User: The target is a TonB-dependent receptor from Alphaproteobacteria, possibly just one domain of it, and the binder is a nanobody.

Target sequence: MADRFSAHADSPEAPATAPYPIVPSDTVELPQVPKGIYVGTGGDLTLRGMRGSADVTYRNLPDASYIAVRAQYVRATGTTATNLIAEA

Starting nanobody: QVQLQESGGGLEQPGGSLRLSCATSGVDIRDVFIGWYRQAPGKQRELVATFTLRGVAFYADFVEGRFTISRDNAKNTVYLQMNGLRPEDTAVYYCHALEIYWESGDYSSYWGQGTQVTVSS

Here is the predicted structure of the unmutated complex.
Amino acid sequence: MADRFSAHADSPEAPATAPYPIVPSDTVELPQVPKGIYVGTGGDLTLRGMRGSADVTYRNLPDASYIAVRAQYVRATGTTATNLIAEA
Amino acid sequence: QVQLQESGGGLEQPGGSLRLSCATSGVDIRDVFIGWYRQAPGKQRELVATFTLRGVAFYADFVEGRFTISRDNAKNTVYLQMNGLRPEDTAVYYCHALEIYWESGDYSSYWGQGTQVTVSS
């Protein structure tokens, strides 16, 4: 149940900085644009940044790493890294 | 300097339980991603569970509710309670901390030496 309209000024229950697991999707953008992405299990990561006009692929990311990128999309195609956590 | 020291590994039977501990110094565990990875012989290292900077626990899918990550902030120590152990849980378990420097976007990664968990009948 979305109750953001029940908050008069904004959504005080919105997780302003709460982390969430990323579900890669070729078509659905991230629910919140993160400050960066924790990469739990390494591999490739294909994403589109907030101001990007095209997808970018980071290759060979190490386990337990962090990428400081404000991603709008994390694509299922071209992403082999897993256990991705958005740090919003 | 940051140090991570694991303990609590050992030999257990299927269905059994173990509790791993990670005593941490040189960084406040509330200020880092901190949790557990494992590596079985011949396999790639994989995430088991981690706390984020906001203290939210995330688990890899294979955990299936059998393991619980917890922490004692006063002791600067993170735990992994492992229940319902299976032979496929046999691995070296590593404590890991990730410190993010928000101004630059850089990070530091710290690994413990590992503790062996063996599950066999």
């Amino acid at each position: 149940m979305a109750d953001r309209f029940s908050a008069h000024a904004d959504s005080p229950e919105a997780p302003a900085t709460a982390p969430y697991p990323i579900v890669p999707s070729d078509t659905v953008e991230l629910p919140q644009v993160p400050k960066g992405i924790y990469v739990g299990t390494g591999g490739d990561l294909t994403l589109r940044g907030m101001r990007g006009s095209a997808d970018v692929t980071y290759r060979n990311l190490p386990d337990a790493s962090y990428i400081a990128v404000r991603a709008q999309y994390v694509r299922a195609t071209g992403t082999t890294a897993t256990n991705l956590i958005a740090e919003a | 300097q940051v140090q991570l020291q694991e303990s609590g590994g050992g030999l257990e039977q299927p269905g059994g339980s173990l509790r791993l501990s990670c005593a941490t110094s040189g960084v406040d565990i509330r200020d880092v991603f901190i949790g557990w990875y494992r590596q079985a012989p011949g396999k790639q290292r994989e995430l088991v569970a981690t706390f984020t900077l906001r203290g939210v626990a995330f688990y890899a899918d294979f955990v299936e509710g059998r393991f619980t990550i917890s922490r004692d902030n006063a002791k600067n120590t993170v735990y992994l309670q492992m229940n319902g152990l299976r032979p496929e849980d046999t691995a070296v378990y590593y404590c890991h901390a990730l410190e993010i420097y928000w101004e630059s976007g850089d990070y530091s990664s710290y690994w413990g030496q590992g503790t062996q968990v063996t599950v066999s009948s």

What is the site like?

Advisor: It spans strands bearing target Lys35, Tyr38, Ala64, Ser65, Tyr66, Ile85 and Glu87, plus a loop bearing target Pro19, Tyr20 and Pro21. All structures and binding outcomes here are computed rather than measured. Each candidate is compared with the parent sequence, meaning the best nanobody so far.

User: Assess whether Ile100His+Tyr107Ser damages binding.

Advisor: It does; predicted binding suffers badly. In the parent sequence, both CDR3 residues lie against target Tyr66, and binder Tyr107 also meets target Ser65. The candidate has no reliable pose, but the more polar replacements plausibly strip cover from the target's ring.

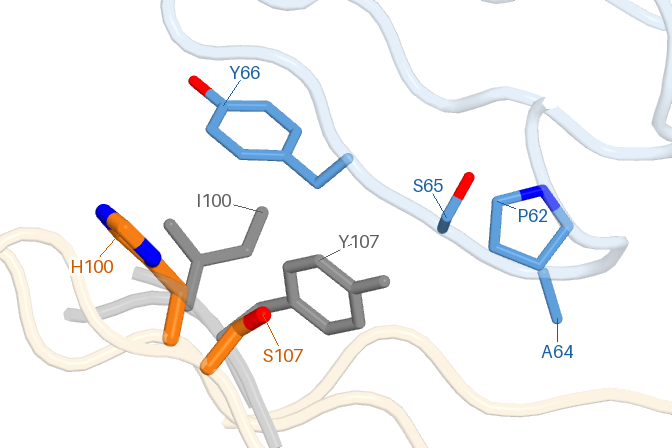
Ile100His+Tyr107Ser overlaid on the parent pose near target Ser65 and Tyr66, with old side chains gray, new ones orange and target residues blue. Only one of the repeated predictions is pictured each time, with dashes for its possible hydrogen bonds; a bond that most other predictions lack is treated as absent in the text.

User: After Thr52Arg+Arg54Glu, does the nanobody bind more or less avidly?

Advisor: Far less avidly, the prediction suggests. Both original CDR2 residues touch target Pro19, and binder Thr52 also reaches target Ile85. A long arginine might crowd this nonpolar patch, though no dependable pose emerges to show it.

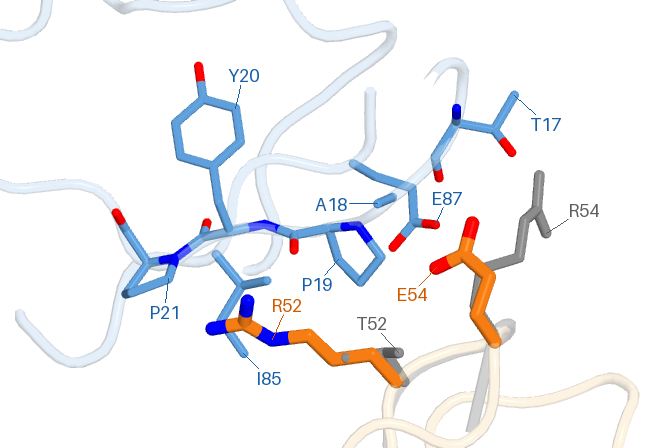
Thr52Arg+Arg54Glu overlaid on the parent pose near target Pro19, Ile85 and Glu87.

User: Would His96Val+Trp102Val bind weaker than the parent sequence, or stronger?

Advisor: Much weaker, by prediction. Binder His96 rests on target Ala64, and binder Trp102 on target Lys35, Tyr66 and Glu87. Short valines may fail to reach these partners, but the candidate's placement is uncertain, and neither mutation can be singled out.

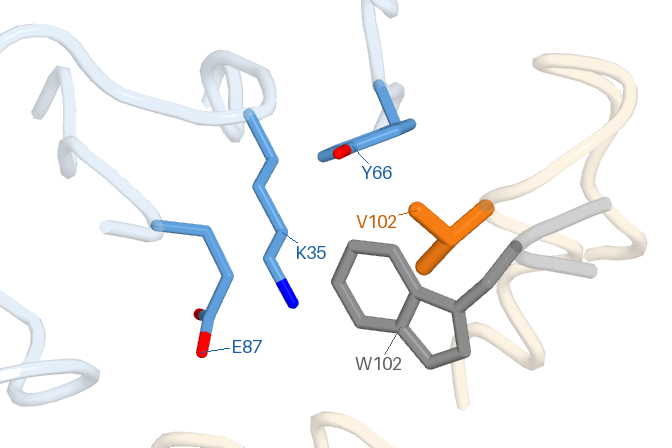
Trp102Val overlaid on the parent pose near target Lys35, Tyr66 and Glu87.

User: Following Leu98Ser+Trp102Glu, how does binding compare with the parent sequence?

Advisor: It is computed to be far worse, with no trustworthy pose. Binder Leu98 lies against target Tyr38 and Ser65, packing that a small, polar serine would probably lose. The tryptophan's broad surface goes at the same time, so the effects are entangled.

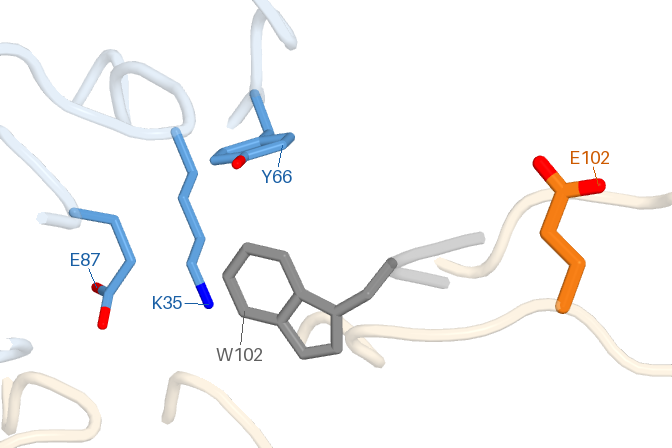
Trp102Glu overlaid on the parent pose near target Lys35, Tyr66 and Glu87.

User: Does Phe33Ser+Phe58Met compromise recognition of the target?

Advisor: Yes, predicted recognition is severely compromised. Binder Phe33 contacts target Tyr38 and Glu87, while binder Phe58 spans target Pro19, Tyr20, Pro21 and Ile85. Flat aromatic faces suit proline and tyrosine rings, so removing both may explain why no clear binding mode remains.

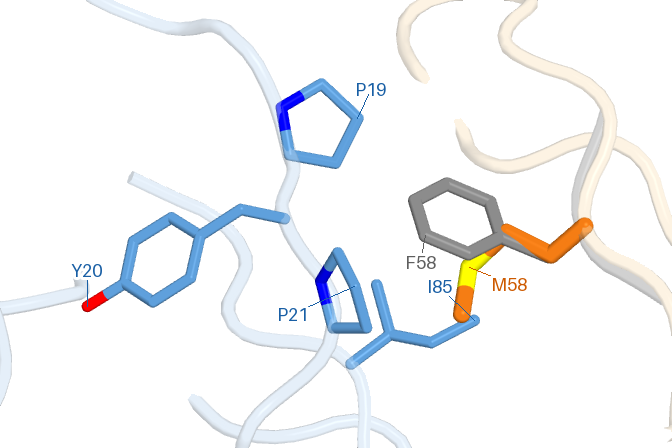
Phe58Met overlaid on the parent pose near target Pro19, Tyr20, Pro21 and Ile85.

User: Is Tyr107Phe+Ser109Phe neutral as far as binding goes?

Advisor: No, it's predicted to be detrimental. Binder Tyr107 sits against target Ser65 and Tyr66, whereas phenylalanine only grazes the latter, which binder Leu98 now contacts. Binder position 109 loses its faint touch on target Ala64. Either the missing tyrosine hydroxyl or the added bulk could be responsible.

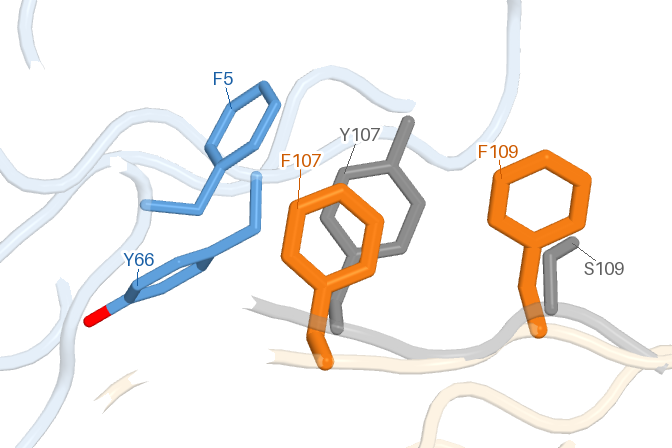
Tyr107Phe+Ser109Phe near target Phe5 and Tyr66, with the parent overlaid on the new pose.

User: Assess whether Ile100Thr+Tyr107Gly damages binding.

Advisor: It does; modelled binding suffers greatly, and the pose is unresolved. Glycine removes the ring covering target Ser65 and Tyr66, and threonine offers less nonpolar surface than isoleucine. Again, that patch appears to need cover.

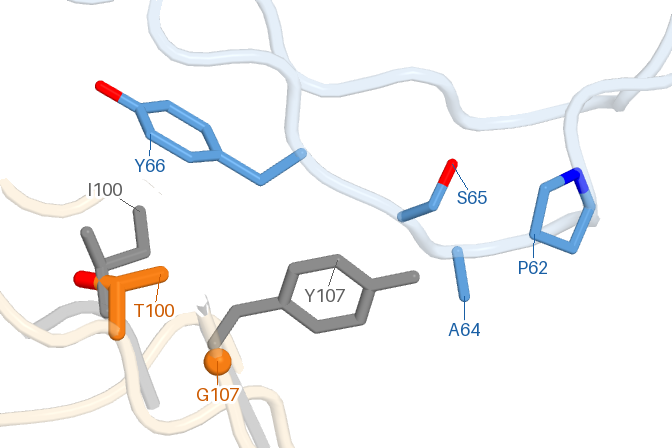
Ile100Thr+Tyr107Gly overlaid on the parent pose near target Ser65 and Tyr66.

User: After Ile29Val+Leu53Ile, does the nanobody bind more or less avidly?

Advisor: More avidly, the prediction suggests, so this becomes the parent sequence. Before and after, binder position 29 has no lasting target contact and position 53 only brushes target Glu87. Binder Leu98 gains target Tyr66, while binder Thr52 loses target Ile85. The loops may settle differently, but the contacts don't clearly explain the gain.

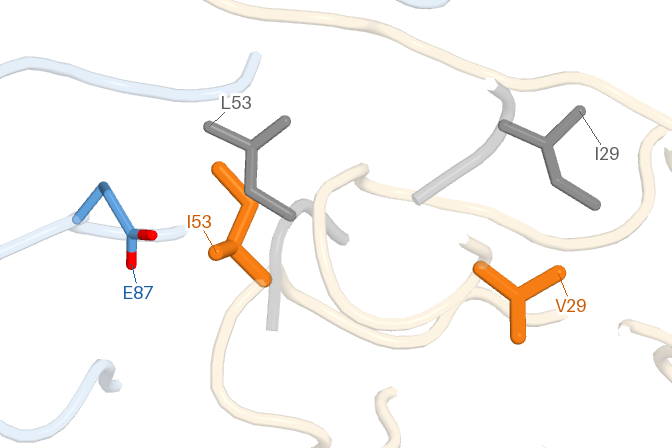
Ile29Val+Leu53Ile shown with target Glu87.

User: Would Arg54Ser+Ile100Val bind weaker than the parent sequence, or stronger?

Advisor: Probably neither; predicted binding is roughly equal, so the parent sequence stays. Valine keeps isoleucine's contact with target Tyr66, while serine only skims target Pro19, where arginine rested. Binder Thr52 regains target Ile85 and binder Tyr37 loses packing against target Gly40, so small effects may cancel.

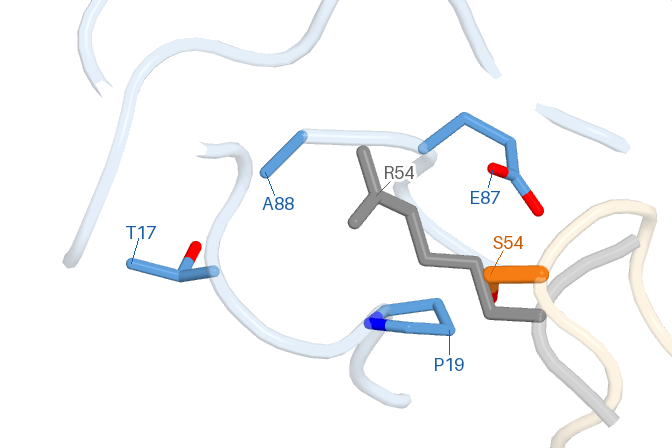
Arg54Ser shown with target Thr17, Pro19, Glu87 and Ala88.

User: Following Gly105Ala+Tyr107Leu, how does binding compare?

Advisor: It is predicted to be far worse. Leucine retains target Tyr66 but not Ser65, and alanine loses glycine's light contact with target Tyr66 and Ala68. Binder Leu98 also leaves target Tyr66, although binder Trp102 picks it up. Hydrophobicity alone may not suffice at binder position 107, or the loop may need glycine's flexibility.

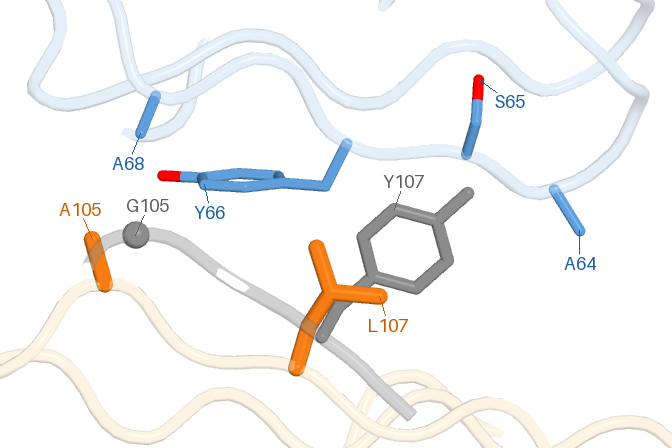
Gly105Ala+Tyr107Leu shown with target Ser65, Tyr66 and Ala68.

User: Does Val56Ile+Phe58Leu compromise recognition?

Advisor: Yes, heavily, according to the prediction. Leucine keeps target Ile85, which binder Thr52 also regains, but loses phenylalanine's contacts with target Pro19, Tyr20 and Pro21. Binder position 56 loosens from target Pro19 too. Releasing this proline-rich loop is the likely cost.

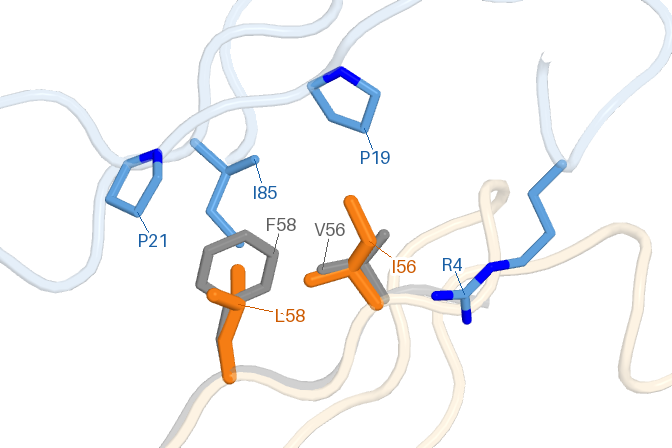
Val56Ile+Phe58Leu near target Pro19, Pro21 and Ile85, with the parent overlaid on the new pose.

User: Is Thr50Asp+Gly105Thr neutral for binding?

Advisor: No, it's computed to be very detrimental. Binder Thr50 leans on target Tyr38, where partly burying aspartate's charge could be costly. Binder Gly105 skims target Tyr66 and Ala68, where a branched residue might not fit. Without a credible pose, both ideas remain guesses.

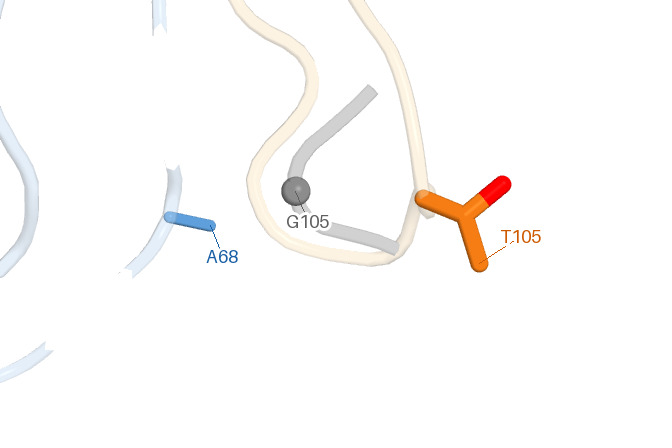
Gly105Thr overlaid on the parent pose near target Ala68.

User: Assess whether Thr52Asp+Trp102Glu damages binding.

Advisor: It doesn't; predicted binding improves, and both mutations join the parent sequence. Binder Glu102 forms a salt bridge with target Lys35, replacing tryptophan's packing there. Binder Asp52 keeps target Pro19 and adds target Glu87 despite their like charges, and binder Arg54 gains a hydrogen bond to the backbone of target Ala88.

The charge pairing plausibly helps, though it isn't isolated. Trp102Glu fares poorly alongside Leu98Ser, which casts suspicion on that serine, although the parent sequences differ.

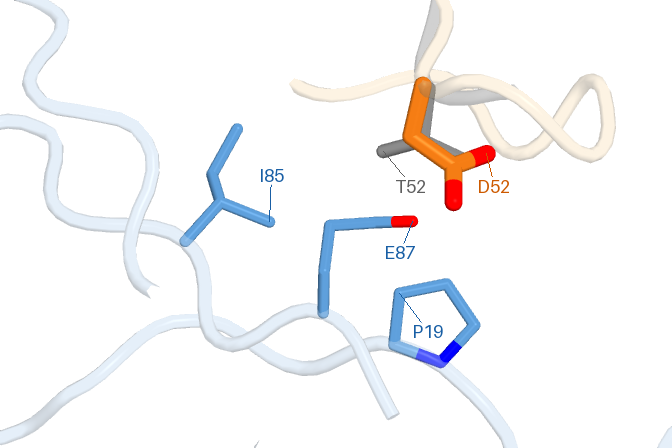
Thr52Asp shown with target Pro19, Ile85 and Glu87.

User: After Phe58Leu+Ile100Val, does the nanobody bind more or less avidly?

Advisor: Less avidly, as modelled. Leucine holds target Pro19 and Ile85 but gives up Tyr20 and Pro21, while valine still meets target Tyr66. Contacts also shift at binder Phe33, Arg54 and Leu98. Since Ile100Val appears tolerated alongside Arg54Ser, the lost ring is the likelier cause.

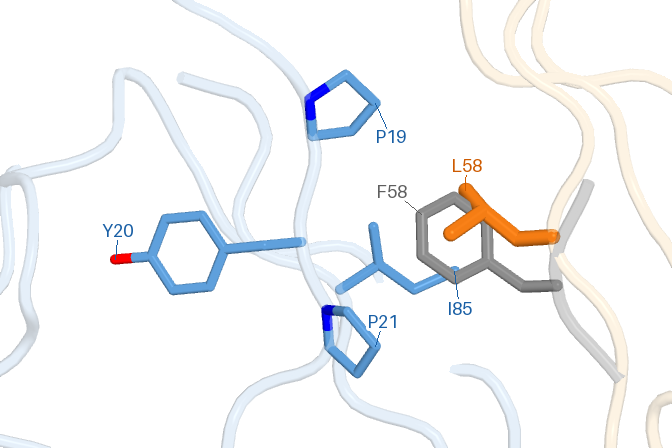
Phe58Leu shown with target Pro19, Tyr20, Pro21 and Ile85.

User: Would Asp52Met+Leu98Thr bind weaker than the parent sequence, or stronger?

Advisor: Much weaker is the expectation. Methionine trades target Glu87 for Ile85, removing the like-charge contact. However, threonine exchanges leucine's packing against target Tyr38, Ser65 and Tyr66 for a hydrogen bond to the backbone of target Ala64, probably a poor bargain. Binder Phe33 and Val56 also lose target Ile85 and Pro19, respectively.

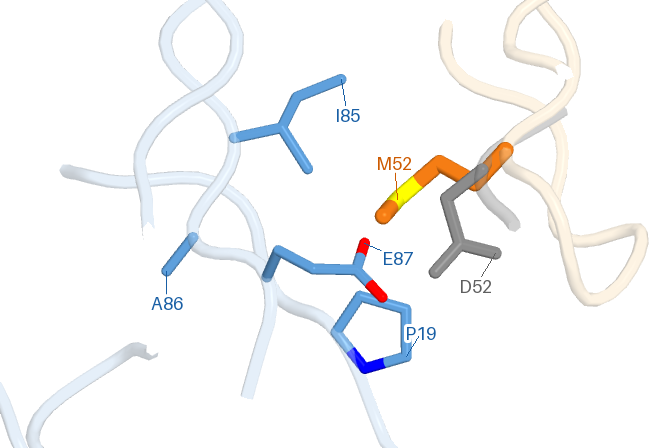
Asp52Met shown with target Pro19, Ile85 and Glu87.

User: Following Leu98Ile+Ser109Asp, how does binding compare?

Advisor: It is computed to be far worse, with no convincing placement. Isoleucine branches closer to the backbone and may fit poorly in leucine's space by target Tyr38, Ser65 and Tyr66. Alternatively, aspartate's charge may be unwelcome where serine brushes target Ala64, next to the target's acidic Asp63.

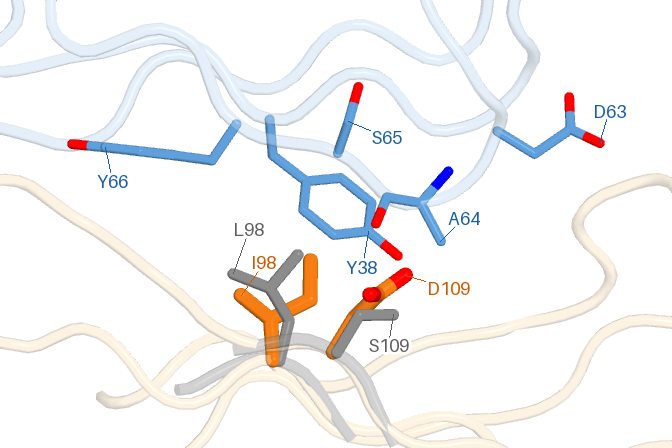
Leu98Ile+Ser109Asp overlaid on the parent pose near target Tyr38, Asp63, Ala64 and Tyr66.

User: Does His96Asn+Ser109Tyr compromise recognition?

Advisor: Yes, predicted recognition falls sharply. Binder His96 rests on target Ala64, which binder Ser109 just reaches. Losing the histidine ring or adding a bulky neighbor could spoil that fit, but the pose is too uncertain to tell.

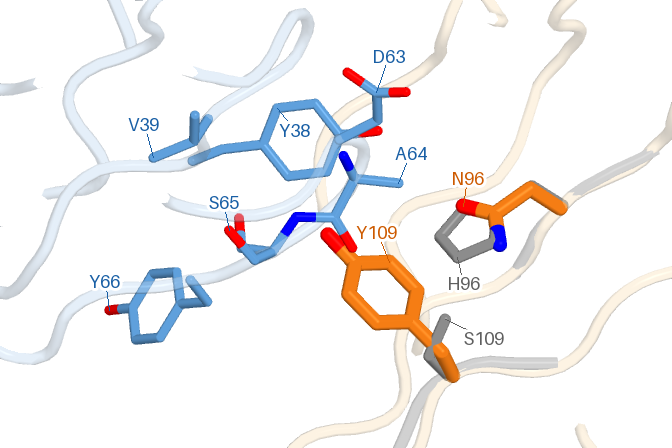
His96Asn+Ser109Tyr overlaid on the parent pose near target Tyr38, Asp63 and Ala64.

User: Is Arg54Ser+Asp106Ser neutral for binding?

Advisor: No, it's predicted to be beneficial, and this becomes the parent sequence. Binder Arg54 hydrogen bonds to the backbone of target Thr17 and Ala88, but sits near the similarly positive target Lys35. Serine gives up those bonds and only grazes target Pro19 and Glu87, so relief of repulsion may be the benefit. Binder position 106 has no stable target contact either way, yet removing its charge could contribute.

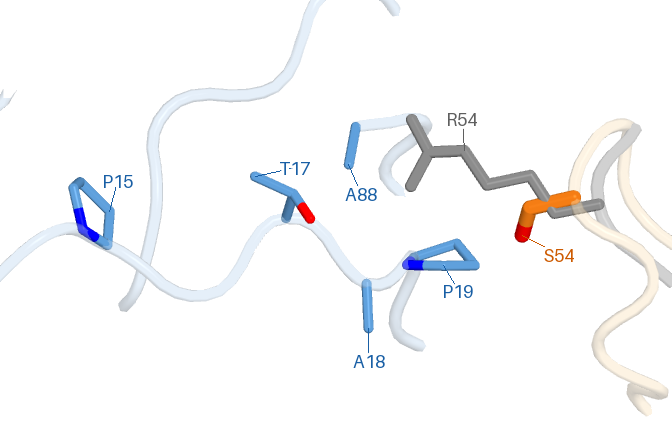
Arg54Ser shown with target Thr17, Pro19 and Ala88.

User: Assess whether Asp52Thr+Ile53Leu damages binding.

Advisor: It does; predicted binding suffers, so the parent sequence stays. Threonine keeps target Pro19 but loses Glu87, which binder position 53 still only brushes. Binder Phe33 loses target Ile85, while binder Thr50 gains target Tyr38. Aspartate's fit may outweigh its charge penalty, though the two reversions aren't separated.

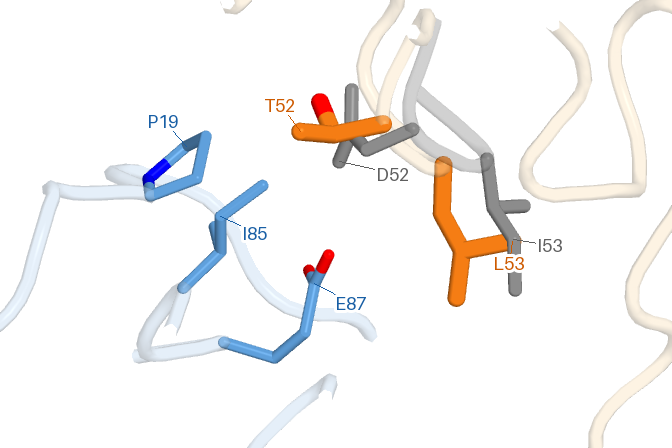
Asp52Thr+Ile53Leu shown with target Pro19, Ile85 and Glu87.

User: Which design is best overall?

Advisor: The one carrying Ile29Val+Thr52Asp+Leu53Ile+Arg54Ser+Trp102Glu+Asp106Ser. It is predicted to bind far better than the starting nanobody, through a confidently modelled interface.

Final sequence: QVQLQESGGGLEQPGGSLRLSCATSGVDVRDVFIGWYRQAPGKQRELVATFDISGVAFYADFVEGRFTISRDNAKNTVYLQMNGLRPEDTAVYYCHALEIYEESGSYSSYWGQGTQVTVSS

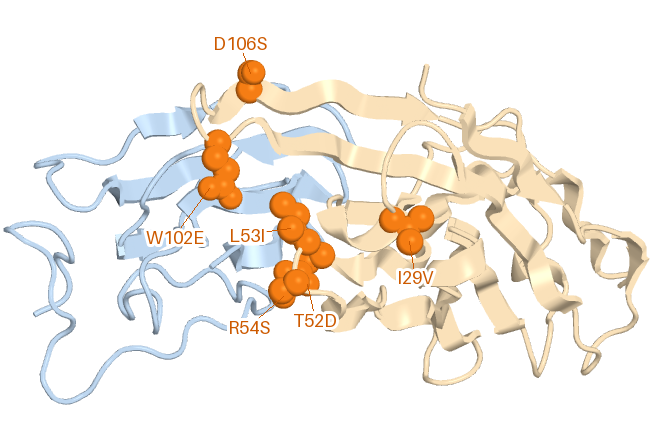
The final complex, with the target pale blue, the binder pale orange and side chains that differ from the start as orange spheres.

User: What does this target want from a binder?

Advisor: The predictions favor a preserved aromatic and nonpolar core. Binder Phe58 covers target Pro19 through Pro21 and Ile85, with binder Val56 alongside, and binder Phe33 meets target Tyr38, Ile85 and Glu87. Binder Leu98, Tyr107 and Ile100, where valine seems tolerable, surround target Tyr66. Binder His96 and Trp111 rest on target Ala64, while the untested framework residues Tyr37 and Gln44 supply hydrogen bonds.

Around that core, they favor binder Glu102 paired with target Lys35, aspartate at binder position 52 and a small, uncharged residue at 54. They disfavor candidates that remove the binder's rings at 33, 58 or 96, replace Leu98, Gly105 or Tyr107, put charge at 50, or add bulk or charge at 109. Because every candidate pairs two mutations, each single-position preference remains an inference.